Student: The target is the cyclic di-GMP phosphodiesterase response regulator RpfG, from Cytophagales.

Target sequence: MSKIINRIIFVDDDTIQHMINRKNLQRLKPEIELFFFENPFNALEWMEGNDADLLILDVNMPEMSGWDFLDLLQKRGKTIEVKMLTSSMDPSDIELSMNYSMVSGFLIKPLKNEIMAEILGVLP

Starting minibinder: SEEEAAVRQRAEWMLEFYADYIAQGDKEKARRILKMLLFLIRQHPGDFSEIREEAERLLRELAQ

Backbone model:
Amino acid sequence: MSKIINRIIFVDDDTIQHMINRKNLQRLKPEIELFFFENPFNALEWMEGNDADLLILDVNMPEMSGWDFLDLLQKRGKTIEVKMLTSSMDPSDIELSMNYSMVSGFLIKPLKNEIMAEILGVLP
Amino acid sequence: SEEEAAVRQRAEWMLEFYADYIAQGDKEKARRILKMLLFLIRQHPGDFSEIREEAERLLRELAQ
Repeated sequence: MSKIINRIIFVDDDTIQHMINRKNLQRLKPEIELFFFENPFNALEWMEGNDADLLILDVNMPEMSGWDFLDLLQKRGKTIEVKMLTSSMDPSDIELSMNYSMVSGFLIKPLKNEIMAEILGVLP
Repeated sequence: SEEEAAVRQRAEWMLEFYADYIAQGDKEKARRILKMLLFLIRQHPGDFSEIREEAERLLRELAQ
């Protein structure tokens, strides 16, 4: 059953990618709500009082790995669909992801329009 | 291409993990890794027909 995605959280320290991804996603679905966090601790704080339909989470961040972020989400009892964002998906990342039921897949950087459209459930 | 070769390598790793999960009797993880594999190869143009057909067949078998 396809899930309707209206609100996406990005946790990724690359601000240039945030600008590109916002522009492309808003073009595909103008009503989409997008929240971009460069600092994973700010994202955790925001999520204490807010929900979203999808979390796009960078595997490699300078202060905290995406996996450490997921551990904190689970400890806090948060349940959200997660797609891991990476430029190089190695075998240890693949294996580790299987320990997190929230993770539904990997997205390879840079995000392409057809994949964004598929995530949004719209035509590209 | 380098991108296609990288995606193929990752898909092959996922099939190895699939075989491990089957040997362990973990059908839930076996099913999940196949779904993740299919999502991965859909992100990239290229000839993944053999891998896609095998993953789809294995998913159907796990659904029985």

All structures and binding outcomes here are computed predictions, not measurements.

The first round is W13F+M36Q. The binder's Trp13 rests against target Asp90, Pro91 and Ile94, and its Met36 against Gly105 and Phe106. Does the pair sacrifice binding strength?

Tutor: Yes, predicted strength is sacrificed, so the starting design stays. The variant has no reliable placement on the target, and neither replacement can be blamed alone.

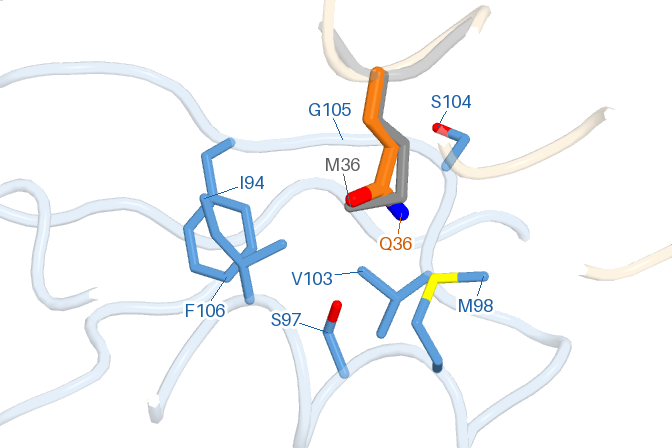
M36Q near target Ile94, Met98 and Val103 to Phe106, with the old side chain gray, the new one orange and target residues blue. These views use one predicted model apiece and draw its polar contacts as dashes; some don't hold up in repeat predictions, and the text doesn't count them.

Student: How does I33L+M36Y alter recognition of the target? In the binder's second helix, Ile33 touches target Met98, while Met36 meets target Gly105 and Phe106.

Tutor: Predicted recognition worsens, and both replacements are dropped. No dependable complex emerges. Tyrosine may be too bulky so near the target's backbone, but the reshaped side chain at 33 could also matter.

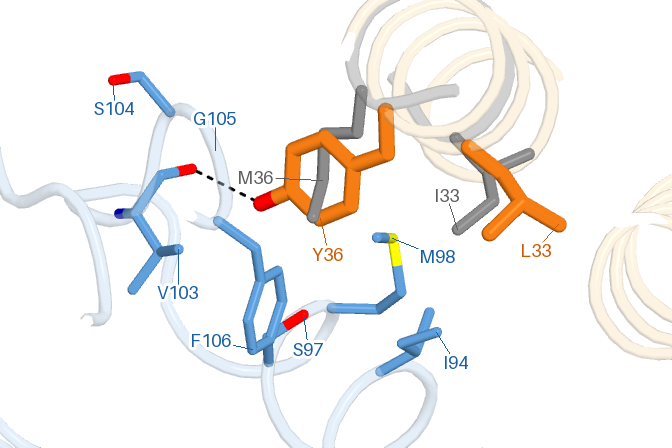
I33L+M36Y near target Ile94, Met98, Gly105 and Phe106.

Student: Arg10, in the binder's first helix, leans on target Met89 and hydrogen-bonds to its backbone. Judge R10I: does binding drop?

Tutor: No, predicted binding climbs, making this the best design so far. Ile10 loses the hydrogen bond but still touches target Met89, although binder Leu40 slips off that residue. A compact hydrophobic side chain probably suits the methionine better than a long, charged one.

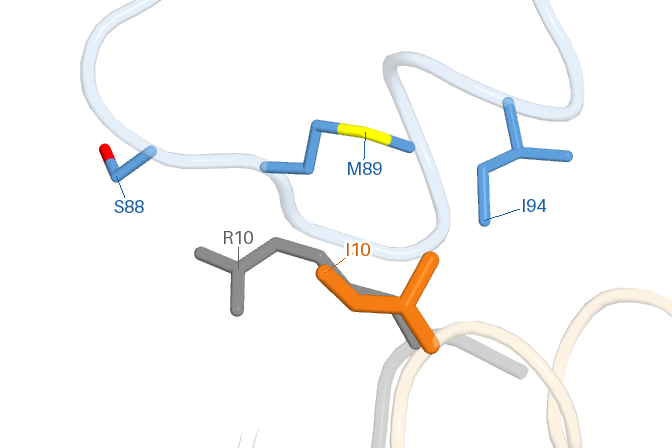
R10I beside target Ser88, Met89 and Ile94.

Student: Does I33F+Q43H sacrifice strength? Binder Ile33 touches target Met98. Gln43, late in the same helix, hydrogen-bonds to the target backbone at Phe106 and Ile108 and touches Leu107 and Ile115.

Tutor: Yes, the predicted loss is large, and the pair is discarded. The binder finds no convincing position. Histidine may miss glutamine's hydrogen bonds, or phenylalanine may crowd target Met98.

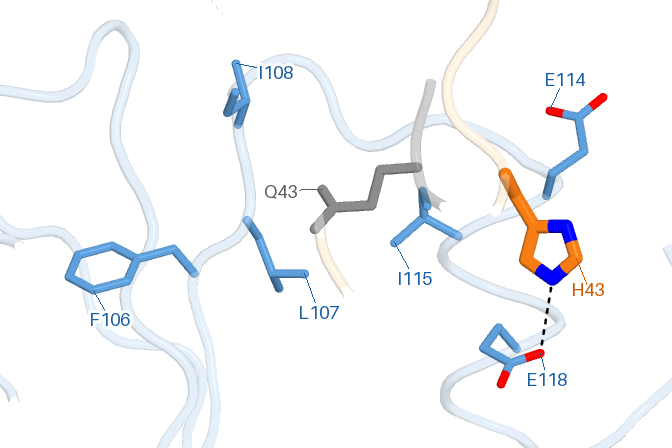
Q43H near target Phe106, Leu107, Ile108 and Ile115.

Student: The binder's first helix lays Phe17 against target Pro91, Ile94 and Glu95. How does F17K alter recognition?

Tutor: Modelled recognition improves, and Lys17 is carried forward. It forms a salt bridge with target Glu95, suggesting that this acidic spot prefers a positive charge to a ring. Among other shifts, binder Arg32 gains a hydrogen bond to the backbone of target Ser97, while binder Glu3 loses its bridge to target Lys112.

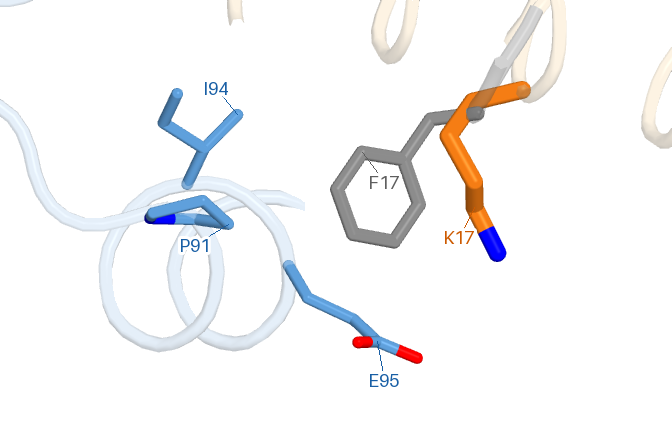
F17K beside target Pro91, Ile94 and Glu95.

Student: Judge F39R+L40R, in the second helix: does binding drop? Binder Phe39 covers target Lys83, Phe106, Leu107 and Ile115, and binder Leu40 is seen here against target Met89.

Tutor: Yes, predicted binding drops sharply, so neither is kept. There is no trustworthy complex to inspect, but arginines plausibly fare badly on a mostly hydrophobic patch bordered by a lysine.

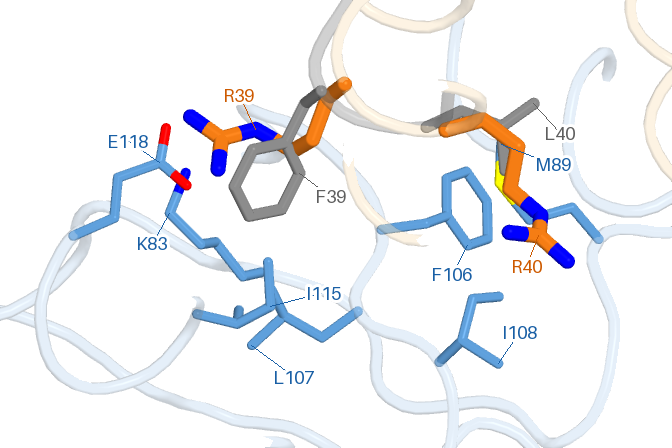
F39R+L40R near target Lys83, Met89, Leu107 and Ile115.

Student: Arg8, in the binder's first helix, makes no lasting contact with the target. Does R8K sacrifice strength?

Tutor: No, predicted strength is preserved, but without a gain Arg8 stays. Lysine also sits clear of the target and carries the same charge, which probably explains the tie.

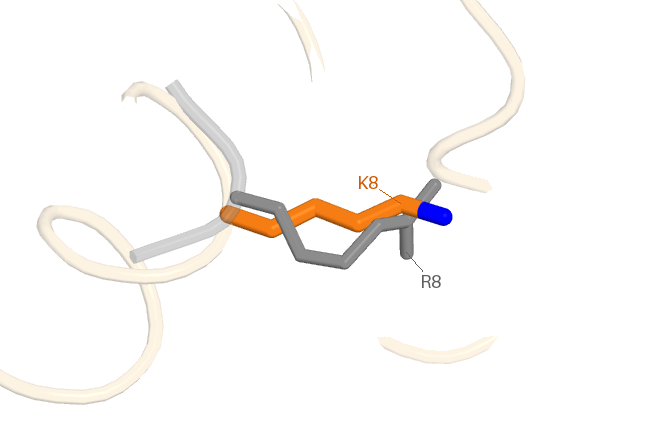
R8K, with no target residue near enough to draw.

Student: How does W13F+R42K alter recognition? Binder Trp13 now touches target Pro91, Ile94 and Glu95, and Arg42, in the binder's second helix, forms a salt bridge with target Glu118.

Tutor: Recognition is predicted to improve, and both join the best design so far. Phe13 still covers target Pro91 and Ile94, Lys42 keeps the bridge, and binder Ile10 now reaches target Ile94. The smaller ring may fit more neatly, though the credit cannot be divided. This also hints that M36Q was the trouble in the first round.

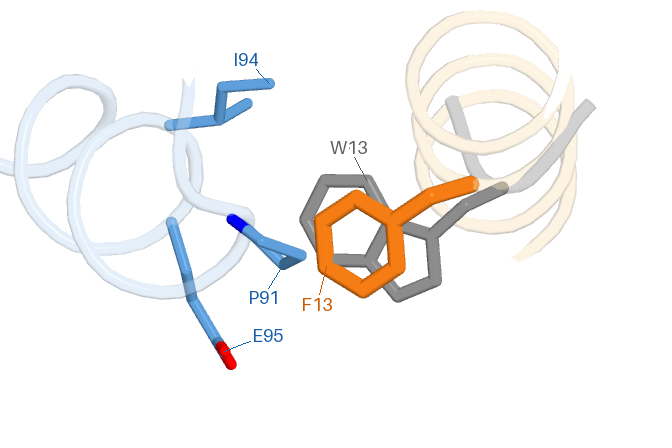
W13F beside target Pro91, Ile94 and Glu95.

Student: Tyr21, in the binder's first helix, lies against target Met98. Judge Y21F: does binding drop?

Tutor: No, computed binding holds steady, and Tyr21 remains. Phenylalanine makes the same contact, so the hydroxyl seems to add little.

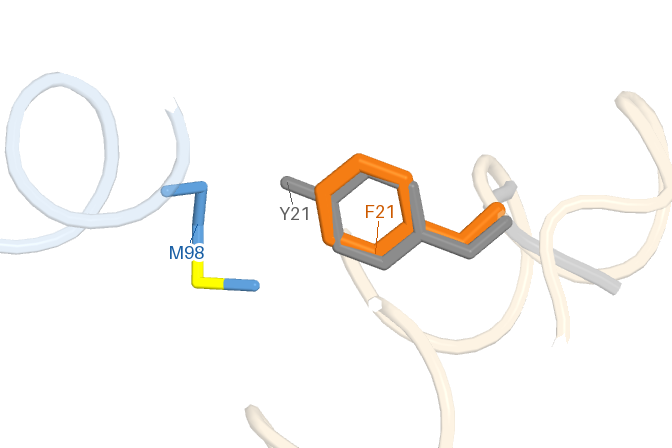
Y21F beside target Met98.

Student: Does I22V+H44M sacrifice strength? Ile22, in the binder's first helix, has no stable target contact, and His44, in its loop, only grazes target Ile108.

Tutor: No, predicted strength improves, and both are kept. Val22 stays off the interface, while Met44 settles against target Met89. Binder Val7 also reaches Met89 and binder Phe39 reaches target Glu118, though the bond to target Ser97 goes. Better hydrophobic cover around Met89 is a plausible cause, but Val22 may contribute.

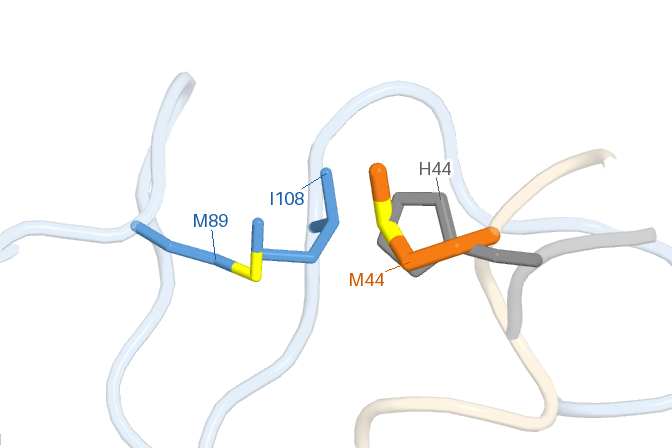
H44M near target Met89 and Ile108.

Student: Binder Gln43 hydrogen-bonds to the backbone of target Phe106 and Ile108, touches Leu107, Ile108 and Ile115, and bonds through its own backbone to target Lys112. How does Q43M alter recognition?

Tutor: Predicted recognition worsens greatly, so Gln43 stays. Met43 lies against target Ile115 and Glu118 with none of those hydrogen bonds. Methionine is about as long as glutamine but lacks its amide, which can both donate and accept bonds and probably anchors the binder to the target's strand.

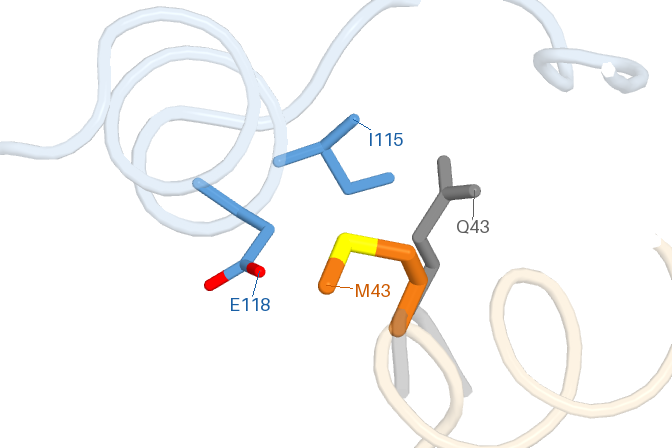
Q43M near target Ile115 and Glu118, with the old binder laid onto the new pose.

Student: Judge M14W+P45D: does binding drop? Met14, in the binder's first helix, touches target Ile94, and Pro45, in its loop, just brushes target Lys112.

Tutor: Yes, it drops steeply in the prediction, and both are rejected. Trp14 still touches target Ile94 and Asp45 gains a salt bridge to target Lys112, so those contacts do not explain it. Elsewhere, binder Val7, Arg32 and Phe39 shed contacts, though Arg32 also regains target Ser97. Tryptophan's bulk or the loss of proline's stiffness may disturb the fit.

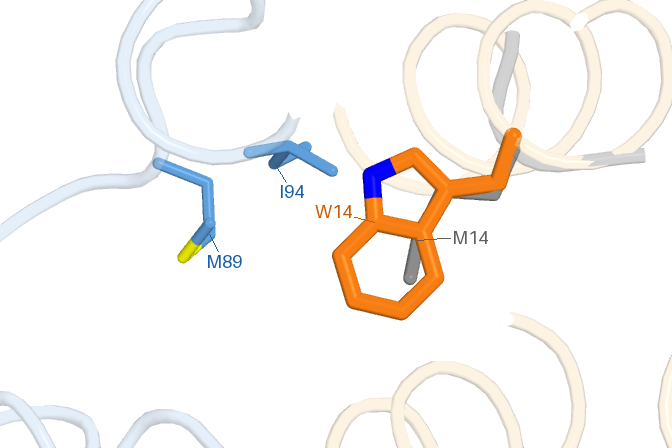
M14W beside target Met89 and Ile94.

Student: Arg32, in the binder's second helix, rests on target Met98 and hydrogen-bonds to the backbone of Met98, Tyr100 and Val103. Does R32E sacrifice strength?

Tutor: Yes, expected strength falls, and Arg32 is retained. Glu32 loses those bonds and only skims target Met98. The likely reason is that backbone carbonyls need a hydrogen-bond donor, which arginine supplies and glutamate cannot.

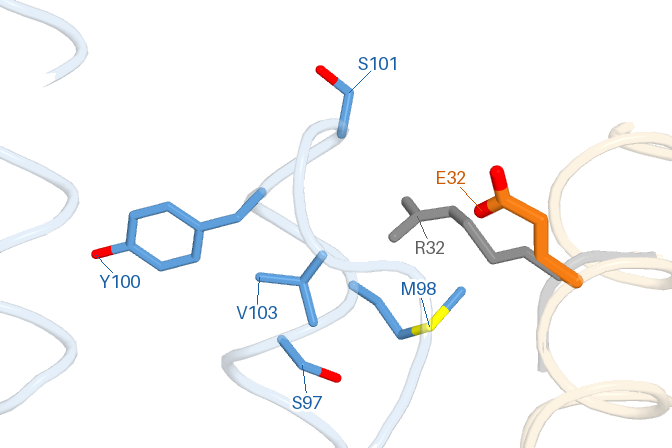
R32E near target Ser97, Met98, Tyr100, Ser101 and Val103.

Student: How does K17G+F39R alter recognition? Binder Lys17 pairs with target Glu95, and binder Phe39 touches target Lys83, Leu107, Ile115, Glu118 and Ile119.

Tutor: Modelled recognition becomes far worse, leaving the best design so far unchanged. Gly17 gives up the salt bridge and may loosen its helix. Arg39 bonds to the backbone of target Ser104 but leaves the hydrophobic patch and puts its positive charge near target Lys83. Either replacement could be costly.

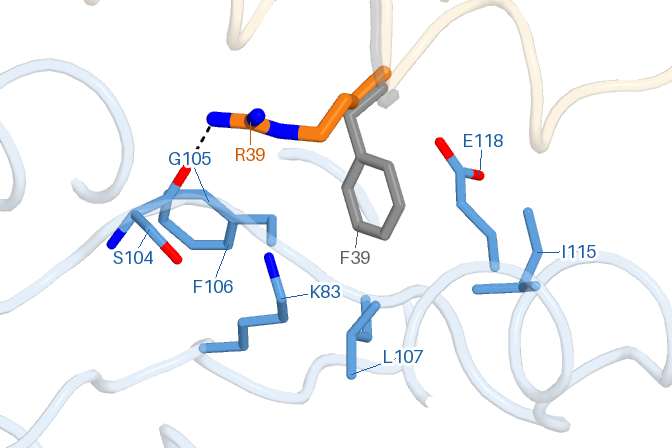
F39R near target Lys83, Ser104, Leu107 and Ile115.

Student: Judge Q43V, at the binder glutamine that bonds to target Phe106, Ile108 and Lys112: does binding drop?

Tutor: Yes, predicted binding drops, and glutamine stays. Like methionine, Val43 touches target Ile115 and Glu118 without the hydrogen bonds. Hydrophobic contact apparently cannot make up for them.

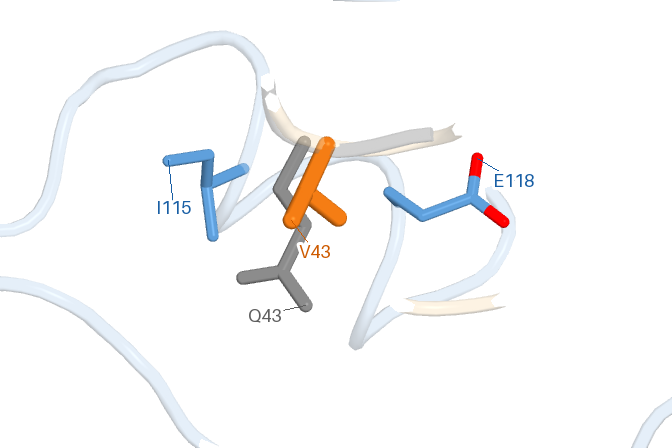
Q43V near target Ile115 and Glu118, with the old binder superimposed on the new pose.

Student: Does F39L+L58H sacrifice strength? Binder Phe39 spans target Lys83, Leu107, Ile115, Glu118 and Ile119, while Leu58, in the binder's third helix, has no regular target partner.

Tutor: No, computed strength improves, and both are carried forward. Leu39 touches only target Lys83, and His58 stays off the interface, so their own contacts do not explain the gain. However, binder Arg32 adds a bond to the backbone of target Ser97 and contact with Ser101, and binder Lys42 reaches target Ile115, while binder Val7 leaves target Met89. A smaller residue at 39 may let the helix sit better, but neither replacement is tested alone.

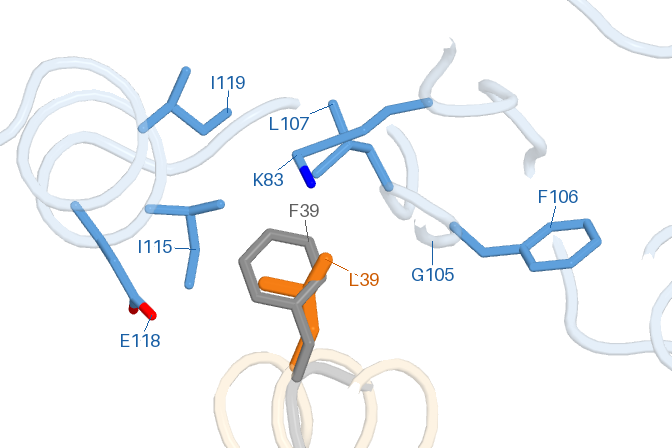
F39L near target Lys83, Leu107, Ile115, Glu118 and Ile119.

Student: How does F13L+K42A alter recognition? Binder Phe13 covers target Pro91 and Ile94, and binder Lys42 lies along target Ile115 and bridges to Glu118.

Tutor: Predicted recognition worsens severely, so the pair is dropped. Leu13 hardly reaches target Pro91, Ala42 hardly reaches target Ile115, and the salt bridge disappears. Binder Met36 also loses target Met98 and Val103. Both new side chains look too small, though their shares of the loss are unknown.

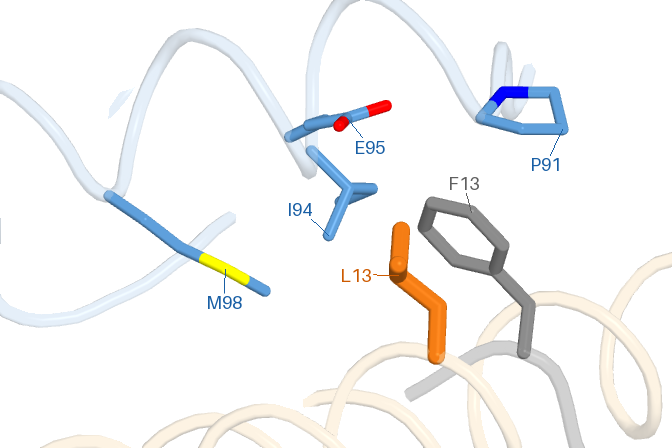
F13L near target Pro91, Ile94, Glu95 and Met98.

Student: Glu12, in the binder's first helix, has no persistent target contact. Judge E12G: does binding drop?

Tutor: No, predicted binding holds steady, and Glu12 stays. Glycine does not engage the target either, and any cost to the helix seems too small to show.

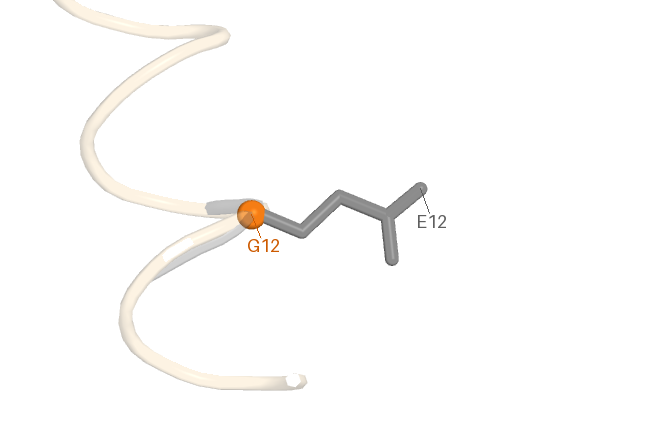
E12G, with no target residue close enough to show.

Student: Does Q43F sacrifice strength? Binder Gln43 still bonds to target Phe106, Ile108 and Lys112 and nestles against Leu107 and Ile115.

Tutor: Yes, predicted strength is sacrificed, and Gln43 remains. Phe43 meets target Glu114, Ile115 and Glu118 but makes no bonds to the strand. As with methionine and valine, the missing amide is the likely cause.

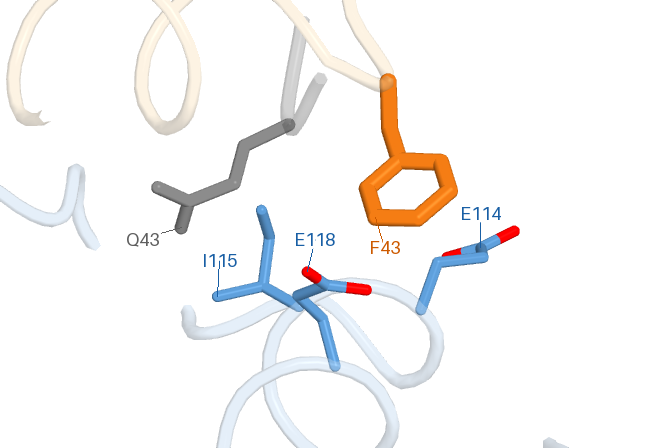
Q43F near target Glu114, Ile115 and Glu118, with the old binder overlaid on the new pose.

Student: Which design is best overall?

Tutor: The one carrying R10I+W13F+F17K+I22V+F39L+R42K+H44M+L58H. It is predicted to bind far better than the start, with a confidently modelled interface.

Its sequence is: SEEEAAVRQIAEFMLEKYADYVAQGDKEKARRILKMLLLLIKQMPGDFSEIREEAERHLRELAQ

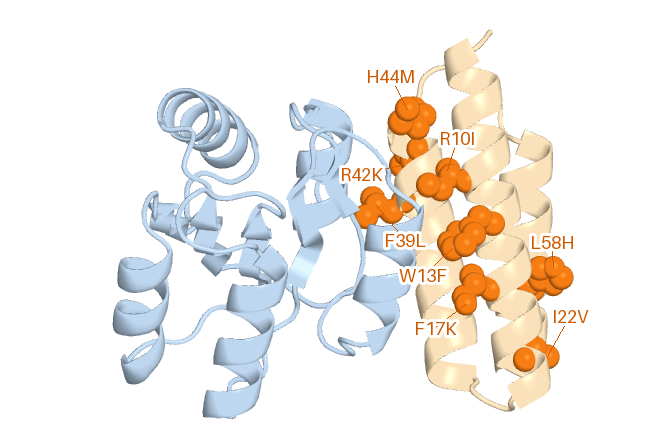
The whole final complex, with the target pale blue, the binder pale orange and side chains that differ from the start as orange spheres.

Student: What does this target want from a binder?

Tutor: The predictions favor side chains that hydrogen-bond to its backbone. Binder Gln43 holds the target strand at Phe106 and Ile108, and binder Arg32 holds target Ser97, Met98, Tyr100 and Val103. Single replacements support both.

They also favor hydrophobic cover for target Met89, Pro91 and Ile94 from binder Ile10, Phe13, Met14 and Leu40, and for target Met98 from binder Ile33, Met36 and a ring at 21. Leucine suffices at binder position 39. Positive charge belongs opposite the acids, with binder Lys17 facing target Glu95 and binder Lys42 facing target Glu118.

In the binder, they argue against a hydrophobic residue at 43 or an acid at 32. Less certainly, because these come in pairs, they disfavor arginine at 39 or 40, glutamine or tyrosine at 36, tryptophan at 14, and trimming Phe13, Lys17 or Lys42 until it no longer reaches its partner.